Designing an antibody Fv against a bacterial endonuclease

A tyrosine on a loop between two helices is the most distinctive residue of this site on a bacterial endonuclease. Beside its ring lies a small hydrophobic patch, with charged side chains on either flank.

The target sequence is: MPFHVYILRSESTNRFYIGQTQDLEERLVYHNANYSKSLRNRGPWHLVYKQGYSTRVEAVRRERQIKSWKDRDMIERLVRASR

The starting Fv is: VH: QVQLQESGPGLVKPSETLSLTCTVSGGSISNKNYAWGWIRQPPGKGLEWIGSIFHTRSTLYNPSLKSRVTISVDTSKNQFSLKMNSMTAADTAVYYCAREDPYYDYSTGEIILLGFAYWGQGTLVTVSS VL: QSALTQPPSVSGAPGQRVAISCTGSSASIGPDTDVHWYQQLPRTAPKLLIYGDNKRASGVPDRFSGSQSGTSASLVITGLQPEDEADYFCQSFDTSRISLVFGTGTKVTVL

Backbone model:
């Protein structure tokens, strides 16, 4: 399954970041390399959830669904259940 | 002051593997603040990033090259290395190693990326029969 | 393959102002990315000149300045000196490709 929805947790802020990618391994390195102005100074980021999908459309749909919750407790439950 | 020096063969046959090493002096390859990169420049042409390795041993590679590139670290020798498989004439270039520095601005509390602050002198690699 | 676009050359007389453009895409130059600039003298390694869009590296005179707007960046040299004759490269990070990218390079000629 080449596409992933993923959730990162910031060690410094405890905030979540939700994304989707075809290149999960590289994307994780990117997030912690401080190339992004909006994400730097809020690391380190670590992966707390991932789910694979066959198509990009499925991954994007799931990303939007999780973002639409706008509810930290729902995200926490998802992360906990995936352990 | 940190210094970087490339070493390896200047001539590689088509289809063979290039192996280059960058020796770091005046600083430690194990310092967690830096990334270590390989960049190449065909004669008379521009710069092309090959890849970088971070203190975590994680790597990022140029997507157009990543299927044939490996970057690694040897902390006991204070070195990092490039292996590039399946060399062709198009890979003829000067190869540079470089260190990418983060900068912490104490006045603003921000991390500011300095790009590649330190470079080796470069080594020409020719791919020819 | 994906490079930032720069003019191949610019020229000026000593004391004049030259500007070098660096054009990317929304994925490579924008509000979330840094642009760096390098000077490369003939047969030498590149040297960091400008980092973080507009900050001068150690020892770089204040006649060098950088800026970023939209999907483009610019390096400006005022008071052009003979020692400024070199190649200049911009560099950013393309977030969609997850790839560090350099510009195509600009030769500055001092007349």
């Amino acid at each position: 399954m080449p596409f992933h929805v993923y959730i990162l947790r910031s060690e410094s802020t405890n905030r979540f970041y939700i994304g989707q990618t075809q290149d999960l391994e590289e994307r994780l390195v990117y997030h912690n390399a401080n190339y992004s102005k909006s994400l730097r100074n809020r690391g380190p980021w670590h992966l707390v959830y991932k789910q694979g999908y066959s198509t990009r459309v499925e991954a994007v749909r799931r990303e939007r669904q999780i973002k639409s919750w706008k509810d930290r407790d729902m995200i926490e439950r998802l992360v906990r259940a995936s352990r | 002051q940190v210094q970087l020096q490339e070493s390896g063969p200047g001539l590689v046959k088509p289809s063979e593997t290039l192996s280059l090493t960058c020796t770091v002096s005046g600083g430690s390859i194990s310092n967690k603040n830096y990334a270590w990169g390989w960049i190449r420049q065909p004669p008379g042409k521009g710069l092309e990033w090959i890849g970088s390795i971070f203190h975590t041993r994680s790597t990022l590679y140029n997507p157009s090259l990543k299927s044939r590139v490996t970057i690694s670290v040897d902390t006991s020798k204070n070195q990092f290395s490039l292996k590039m498989n399946s060399m062709t004439a198009a890979d003829t270039a000067v190869y540079y190693c470089a260190r990418e520095d983060p900068y912490y601005d104490y006045s603003t509390g921000e991390i500011i990326l300095l790009g590649f602050a330190y470079w080796g002198q470069g080594t020409l690699v020719t791919v020819s029969s | 393959q994906s490079a930032l676009t720069q003019p191949p050359s610019v020229s000026g007389a000593p004391g004049q102002r030259v500007a070098i453009s660096c054009t990317g895409s929304s994925a490579s130059i924008g509000p979330d990315t840094d642009v760096h600039w390098y000077q490369q003298l003939p047969r030498t390694a590149p040297k960091l000149l400008i980092y973080g869009d507009n900050k001068r590296a150690s020892g770089v005179p204040d006649r060098f300045s950088g800026s970023q707007s939209g999907t483009s960046a610019s390096l400006v040299i005022t008071g052009l000196q003979p020692e400024d004759e070199a190649d200049y490269f911009c560099q950013s990070f393309d977030t969609s490709r997850i790839s560090l990218v350099f510009g195509t390079g600009t030769k500055v000629t001092v007349l």

Numbering runs sequentially along each chain, without an antibody numbering scheme. All structures and binding outcomes here are computer predictions, and none has been measured.

The first candidate is heavy-chain Leu60→Ile, which is predicted to impair binding. In the starting design, our first baseline, this CDR-H2 leucine rests against target Glu26 and Val29. Isoleucine branches closer to the backbone and may fit that helix less comfortably, but no reliable bound structure emerges to confirm this. Leucine stays.

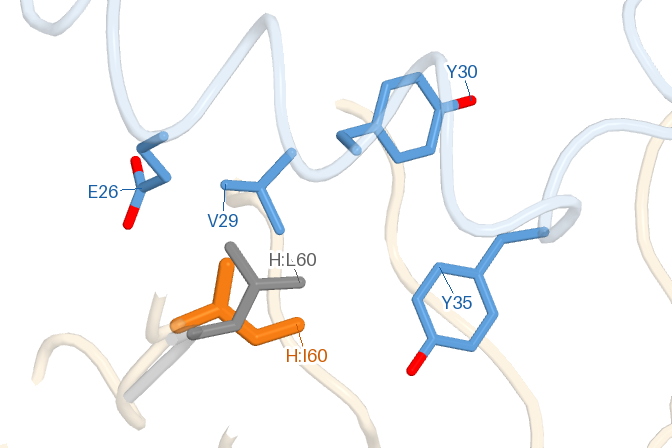
Heavy-chain Leu60→Ile beside target Glu26 and Val29, with the old side chain gray, the new one orange and target residues blue. The close-ups each come from a single predicted structure, whose polar contacts are dashed; a bond that most other predictions lack is treated as absent in the text.

Next comes heavy-chain Glu100→Gln with light-chain Asp34→Asn/Ile98→Val, and the modelled interface deteriorates sharply. In the baseline, Glu100 hydrogen-bonds to the target's loop tyrosine, Tyr35, while Asp34 forms a salt bridge with target Arg40 and Ile98 lies against target Glu26 and Arg27. Neutralizing two acids and trimming a hydrophobic side chain could weaken any of these. The new geometry is uncertain, and the set is dropped with no single culprit.

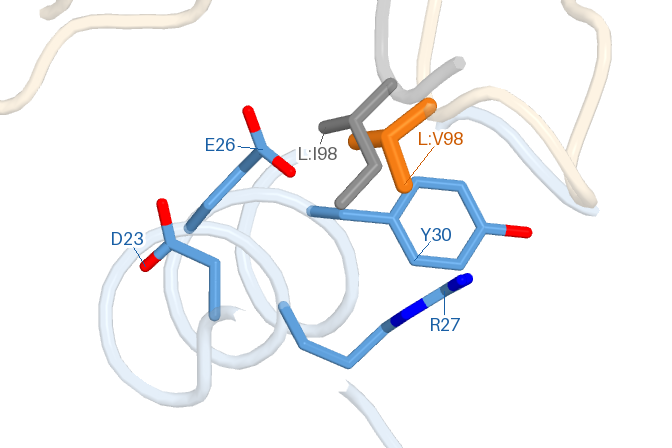
Light-chain Ile98→Val with target Asp23, Glu26, Arg27 and Tyr30.

Heavy-chain Ser58→Ile is expected to hurt badly. This CDR-H2 serine touches target Val29, so a hydrophobic replacement looks reasonable on paper, yet the mutant cannot be placed on the target with confidence. There may only be room for something small, and serine is kept.

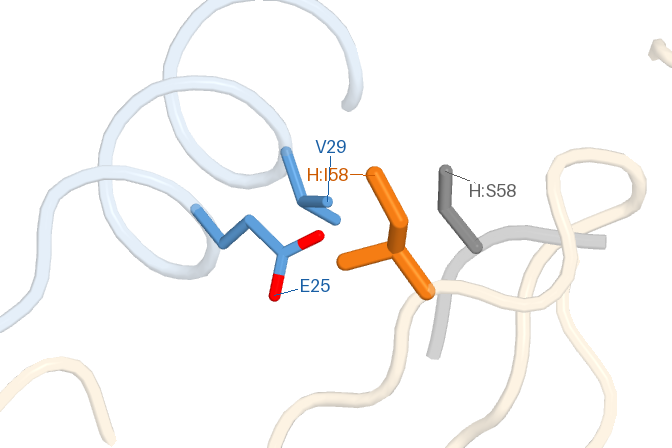
Heavy-chain Ser58→Ile near target Glu25 and Val29.

Combining heavy-chain Phe54→Tyr/Gly109→Thr with light-chain Pro31→Glu is predicted to boost binding. Tyr54 in CDR-H2 keeps the ring's contacts with target Val29, Ala33 and Tyr35 and adds a hydrogen bond to Tyr35. Before and after, heavy-chain position 109 only grazes target Asn41, as light-chain position 31 does target Lys37. The hydrogen bond is a tempting explanation, but this candidate does not isolate it. All three mutations enter the baseline.

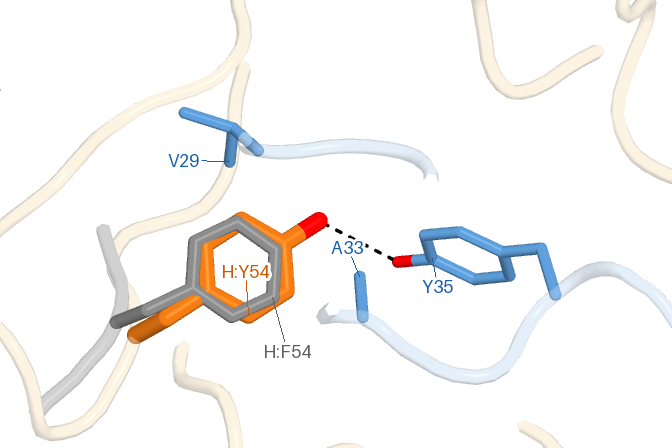
Heavy-chain Phe54→Tyr among target Val29, Ala33 and Tyr35.

With light-chain Asp32→Phe, predicted binding is greatly diminished. The CDR-L1 aspartate hydrogen-bonds to target Ser36 and Ser38 and to the target backbone at Lys37 and Ser38. A phenyl ring cannot replace the carboxylate in that network and needs more space, which probably explains why no convincing complex results. Asp32 remains.

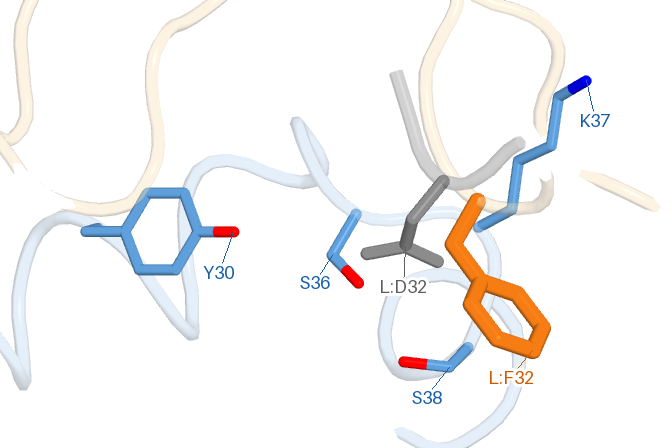
Light-chain Asp32→Phe next to target Ser36, Lys37 and Ser38.

Heavy-chain Tyr54→Phe/Leu60→Arg plus light-chain Ile98→Met is predicted to impair binding severely and is discarded. The set removes the Tyr54 hydroxyl and replaces two branched side chains that sit against the target helix around Glu26. Arginine might have paired with that glutamate, but it also brings charge close to target Val29. Disturbed packing is plausible, though there is no dependable structure to check.

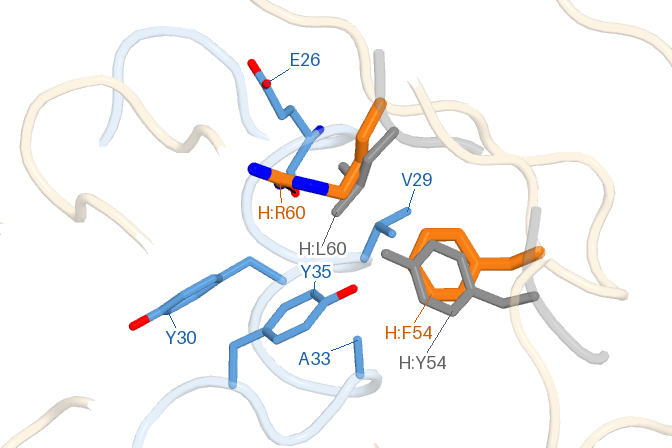
Heavy-chain Tyr54→Phe/Leu60→Arg with target Glu26, Val29, Ala33 and Tyr35.

On its own, light-chain Asp34→Ser makes the modelled interface deteriorate steeply. The salt bridge from CDR-L1 to target Arg40 disappears, and serine scarcely reaches either that arginine or target Lys37. This single mutation is good evidence that the basic patch wants an acid opposite it, and the baseline keeps one.

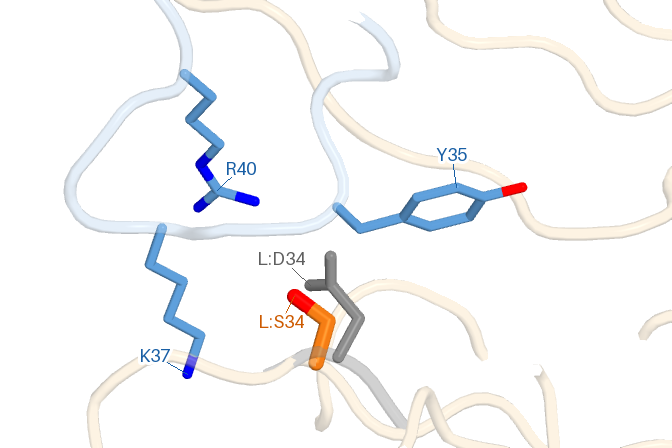
Light-chain Asp34→Ser facing target Tyr35, Lys37 and Arg40.

Heavy-chain Tyr54→Phe with light-chain Glu31→Pro/Thr95→Ser leaves predicted binding about the same. Phe54 retains the ring packing but loses the hydrogen bond to target Tyr35, and Pro31 stays peripheral. Ser95 in CDR-L3, like threonine, contacts target Tyr30 and bonds through its backbone to target Arg27. Undoing two earlier mutations at no clear cost casts doubt on the Tyr54 hydrogen bond as the source of that gain, which the contacts leave unexplained. The baseline is unchanged.

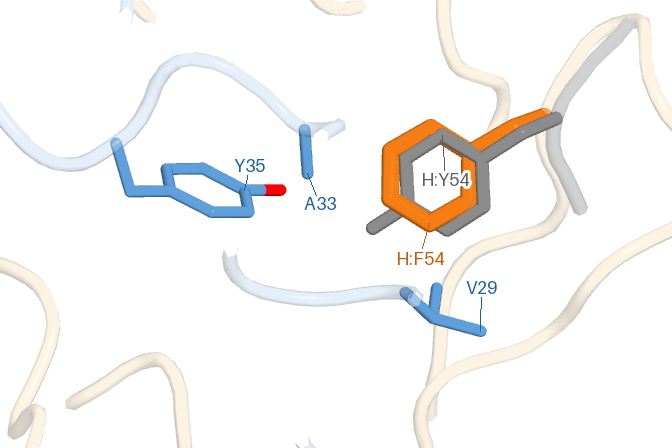
Heavy-chain Tyr54→Phe alongside target Val29, Ala33 and Tyr35.

Heavy-chain Pro102→Arg is expected to help. The CDR-H3 proline has no persistent target contact, whereas arginine hydrogen-bonds to the backbone of target Ala33. Carbonyls at the end of a helix often lack partners, so a long donor probably suits this spot. Packing shifts too: heavy-chain Leu113 trades target Asn34 for Arg40, light-chain Ile98 picks up target Tyr30, and heavy-chain Leu60 loses target Glu26. Arg102 is carried forward.

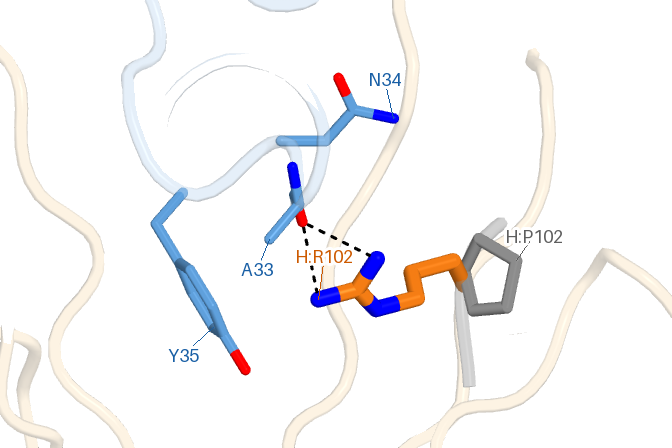
Heavy-chain Pro102→Arg by target Ala33, Asn34 and Tyr35.

For light-chain Thr95→Asp, the prediction hardly moves. Aspartate keeps the backbone hydrogen bond to target Arg27 and adds a salt bridge to it, but gives up contact with target Tyr30. Among other shifts, light-chain Asp34 pairs with target Lys37, and heavy-chain Ile111 loses its backbone bond to target Arg40. Gains and losses may simply cancel, and threonine stays in the baseline.

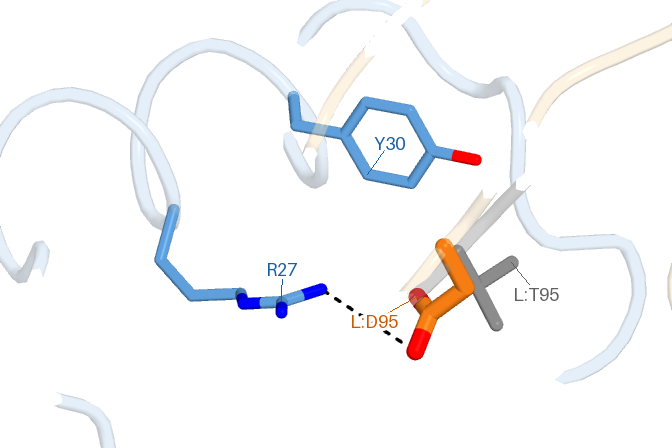
Light-chain Thr95→Asp with target Arg27 and Tyr30.

Heavy-chain Glu100→Tyr together with light-chain Asp34→Asn/Asp53→Leu is predicted to diminish binding drastically. These acids normally engage target Tyr35, Arg40 and Lys37 respectively, the last through a salt bridge from CDR-L2. The mutant has no trustworthy binding arrangement and is set aside. Losing the charge at Asp34 could be enough to explain this, so the cost of the other two mutations is unknown.

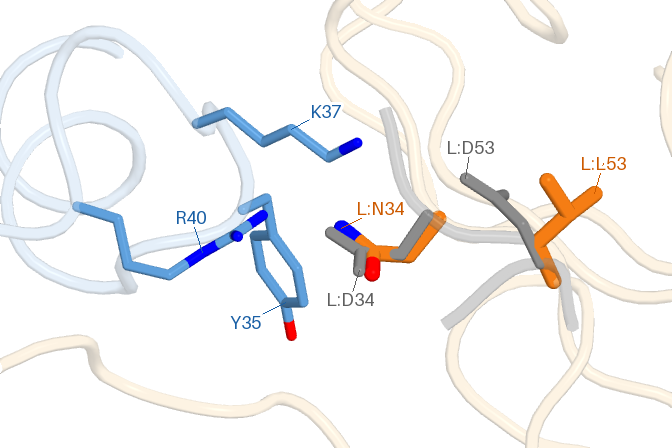
Light-chain Asp34→Asn/Asp53→Leu opposite target Tyr35, Lys37 and Arg40.

Heavy-chain Asn31→Ser is expected neither to help nor to hurt. Neither residue makes lasting contact with the target from this CDR-H1 position, which fits a neutral result. The mutation is not adopted.

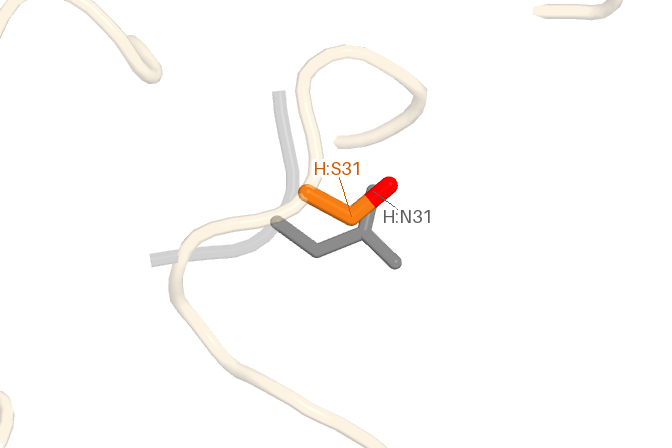
Heavy-chain Asn31→Ser, with no target residue near enough to draw.

When heavy-chain Leu60→Val/Arg102→Ile joins light-chain Leu100→Phe, the modelled interface deteriorates badly. Valine shortens the side chain facing target Val29, and isoleucine cannot supply arginine's hydrogen bond to target Ala33. Phenylalanine adds bulk where the CDR-L3 leucine just brushes target Tyr35. Any of these could contribute, but the complex is too uncertain to say which, and the baseline stands.

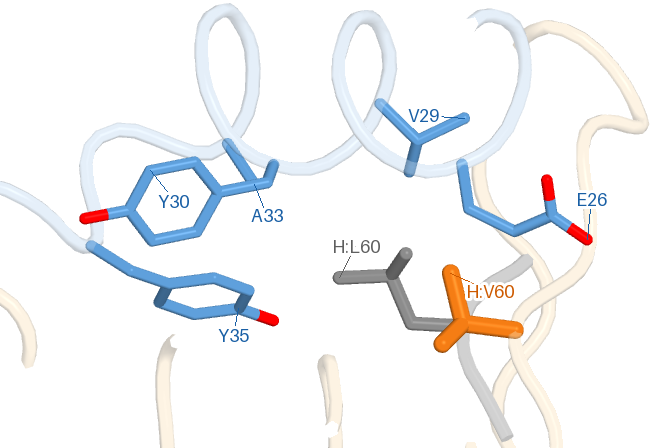
Heavy-chain Leu60→Val near target Glu26, Val29 and Tyr30.

Heavy-chain Glu100→Asp/Glu110→Ser with light-chain Phe93→Val is predicted to improve binding. All three side chains shrink. Asp100 still hydrogen-bonds to target Tyr35 but no longer presses against it, Ser110 largely withdraws from target Asn41, and Val93 still touches target Tyr30 and Tyr35. Meanwhile, light-chain Leu100 settles against target Tyr35, light-chain Thr95 gains a hydrogen bond to target Arg27, and heavy-chain Leu60 regains target Glu26, although heavy-chain Ile111 loses its backbone bond to target Arg40. Smaller residues may let their neighbors seat more closely. The credit belongs to the group, which joins the baseline.

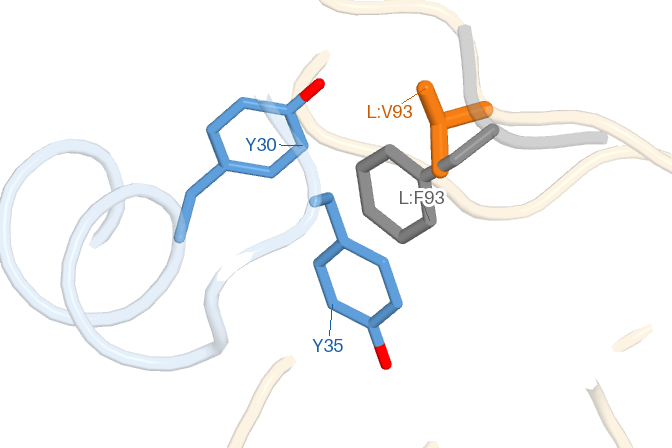
Light-chain Phe93→Val beside target Tyr30 and Tyr35.

Heavy-chain Asp100→Glu/Leu113→Ala plus light-chain Thr33→Asn is expected to hurt. Leu113 in CDR-H3 spans target Asn34, Tyr35 and Arg40, while alanine only skims Arg40. Glu100 recovers its packing against target Tyr35, and Asn33 keeps the backbone bond to target Lys37. Elsewhere, heavy-chain Ile111 bonds to target Arg40 again and light-chain Asp34 meets target Lys37, but light-chain Thr95 loses its added bond to target Arg27. The missing leucine surface is a likely, unproven cause. None of the three is kept.

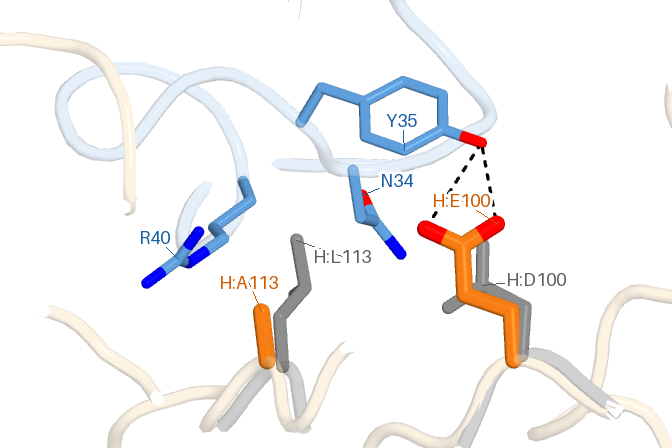
Heavy-chain Asp100→Glu/Leu113→Ala around target Asn34, Tyr35 and Arg40.

The best design overall carries heavy-chain Phe54→Tyr/Glu100→Asp/Pro102→Arg/Gly109→Thr/Glu110→Ser and light-chain Pro31→Glu/Phe93→Val. It is predicted to bind far better than the start, with moderate confidence in the modelled interface.

Its sequence is: VH: QVQLQESGPGLVKPSETLSLTCTVSGGSISNKNYAWGWIRQPPGKGLEWIGSIYHTRSTLYNPSLKSRVTISVDTSKNQFSLKMNSMTAADTAVYYCARDDRYYDYSTTSIILLGFAYWGQGTLVTVSS VL: QSALTQPPSVSGAPGQRVAISCTGSSASIGEDTDVHWYQQLPRTAPKLLIYGDNKRASGVPDRFSGSQSGTSASLVITGLQPEDEADYFCQSVDTSRISLVFGTGTKVTVL

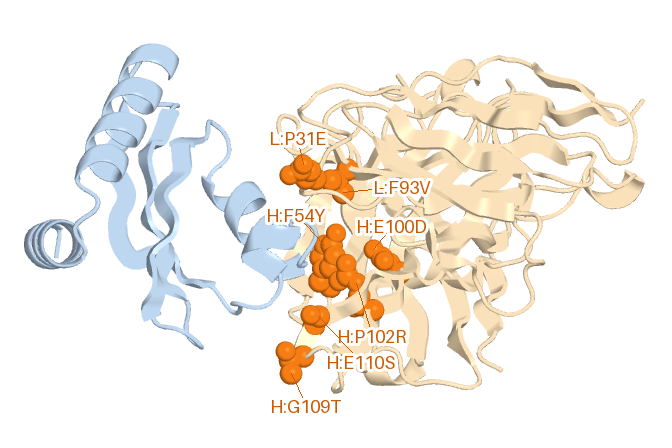
The whole final complex, with the target pale blue, the binder pale orange and side chains that differ from the start as orange spheres.

For this target, the predictions favor light-chain acids facing the target stretch from Ser36 to Arg40. Single mutations support light-chain Asp32 for its hydrogen bonds and Asp34 for its salt bridge. Light-chain Asp53 pairs with target Lys37, though it is never tested alone. Along the target helix around Val29, the preference is for heavy-chain Leu60, a small residue at heavy-chain 58 and either phenylalanine or tyrosine at heavy-chain 54, with light-chain Ile98 packing nearby.

Around target Tyr35, the predictions favor heavy-chain Arg102 as a donor to the backbone of target Ala33. On evidence from grouped mutations, they also favor a short acid at heavy-chain 100, leucine at heavy-chain 113 and a compact hydrophobic residue at light-chain 93. They argue against neutralizing the light-chain acids, putting bulky hydrophobic groups in place of small polar contacts, or swapping heavy-chain Leu60 for a beta-branched residue.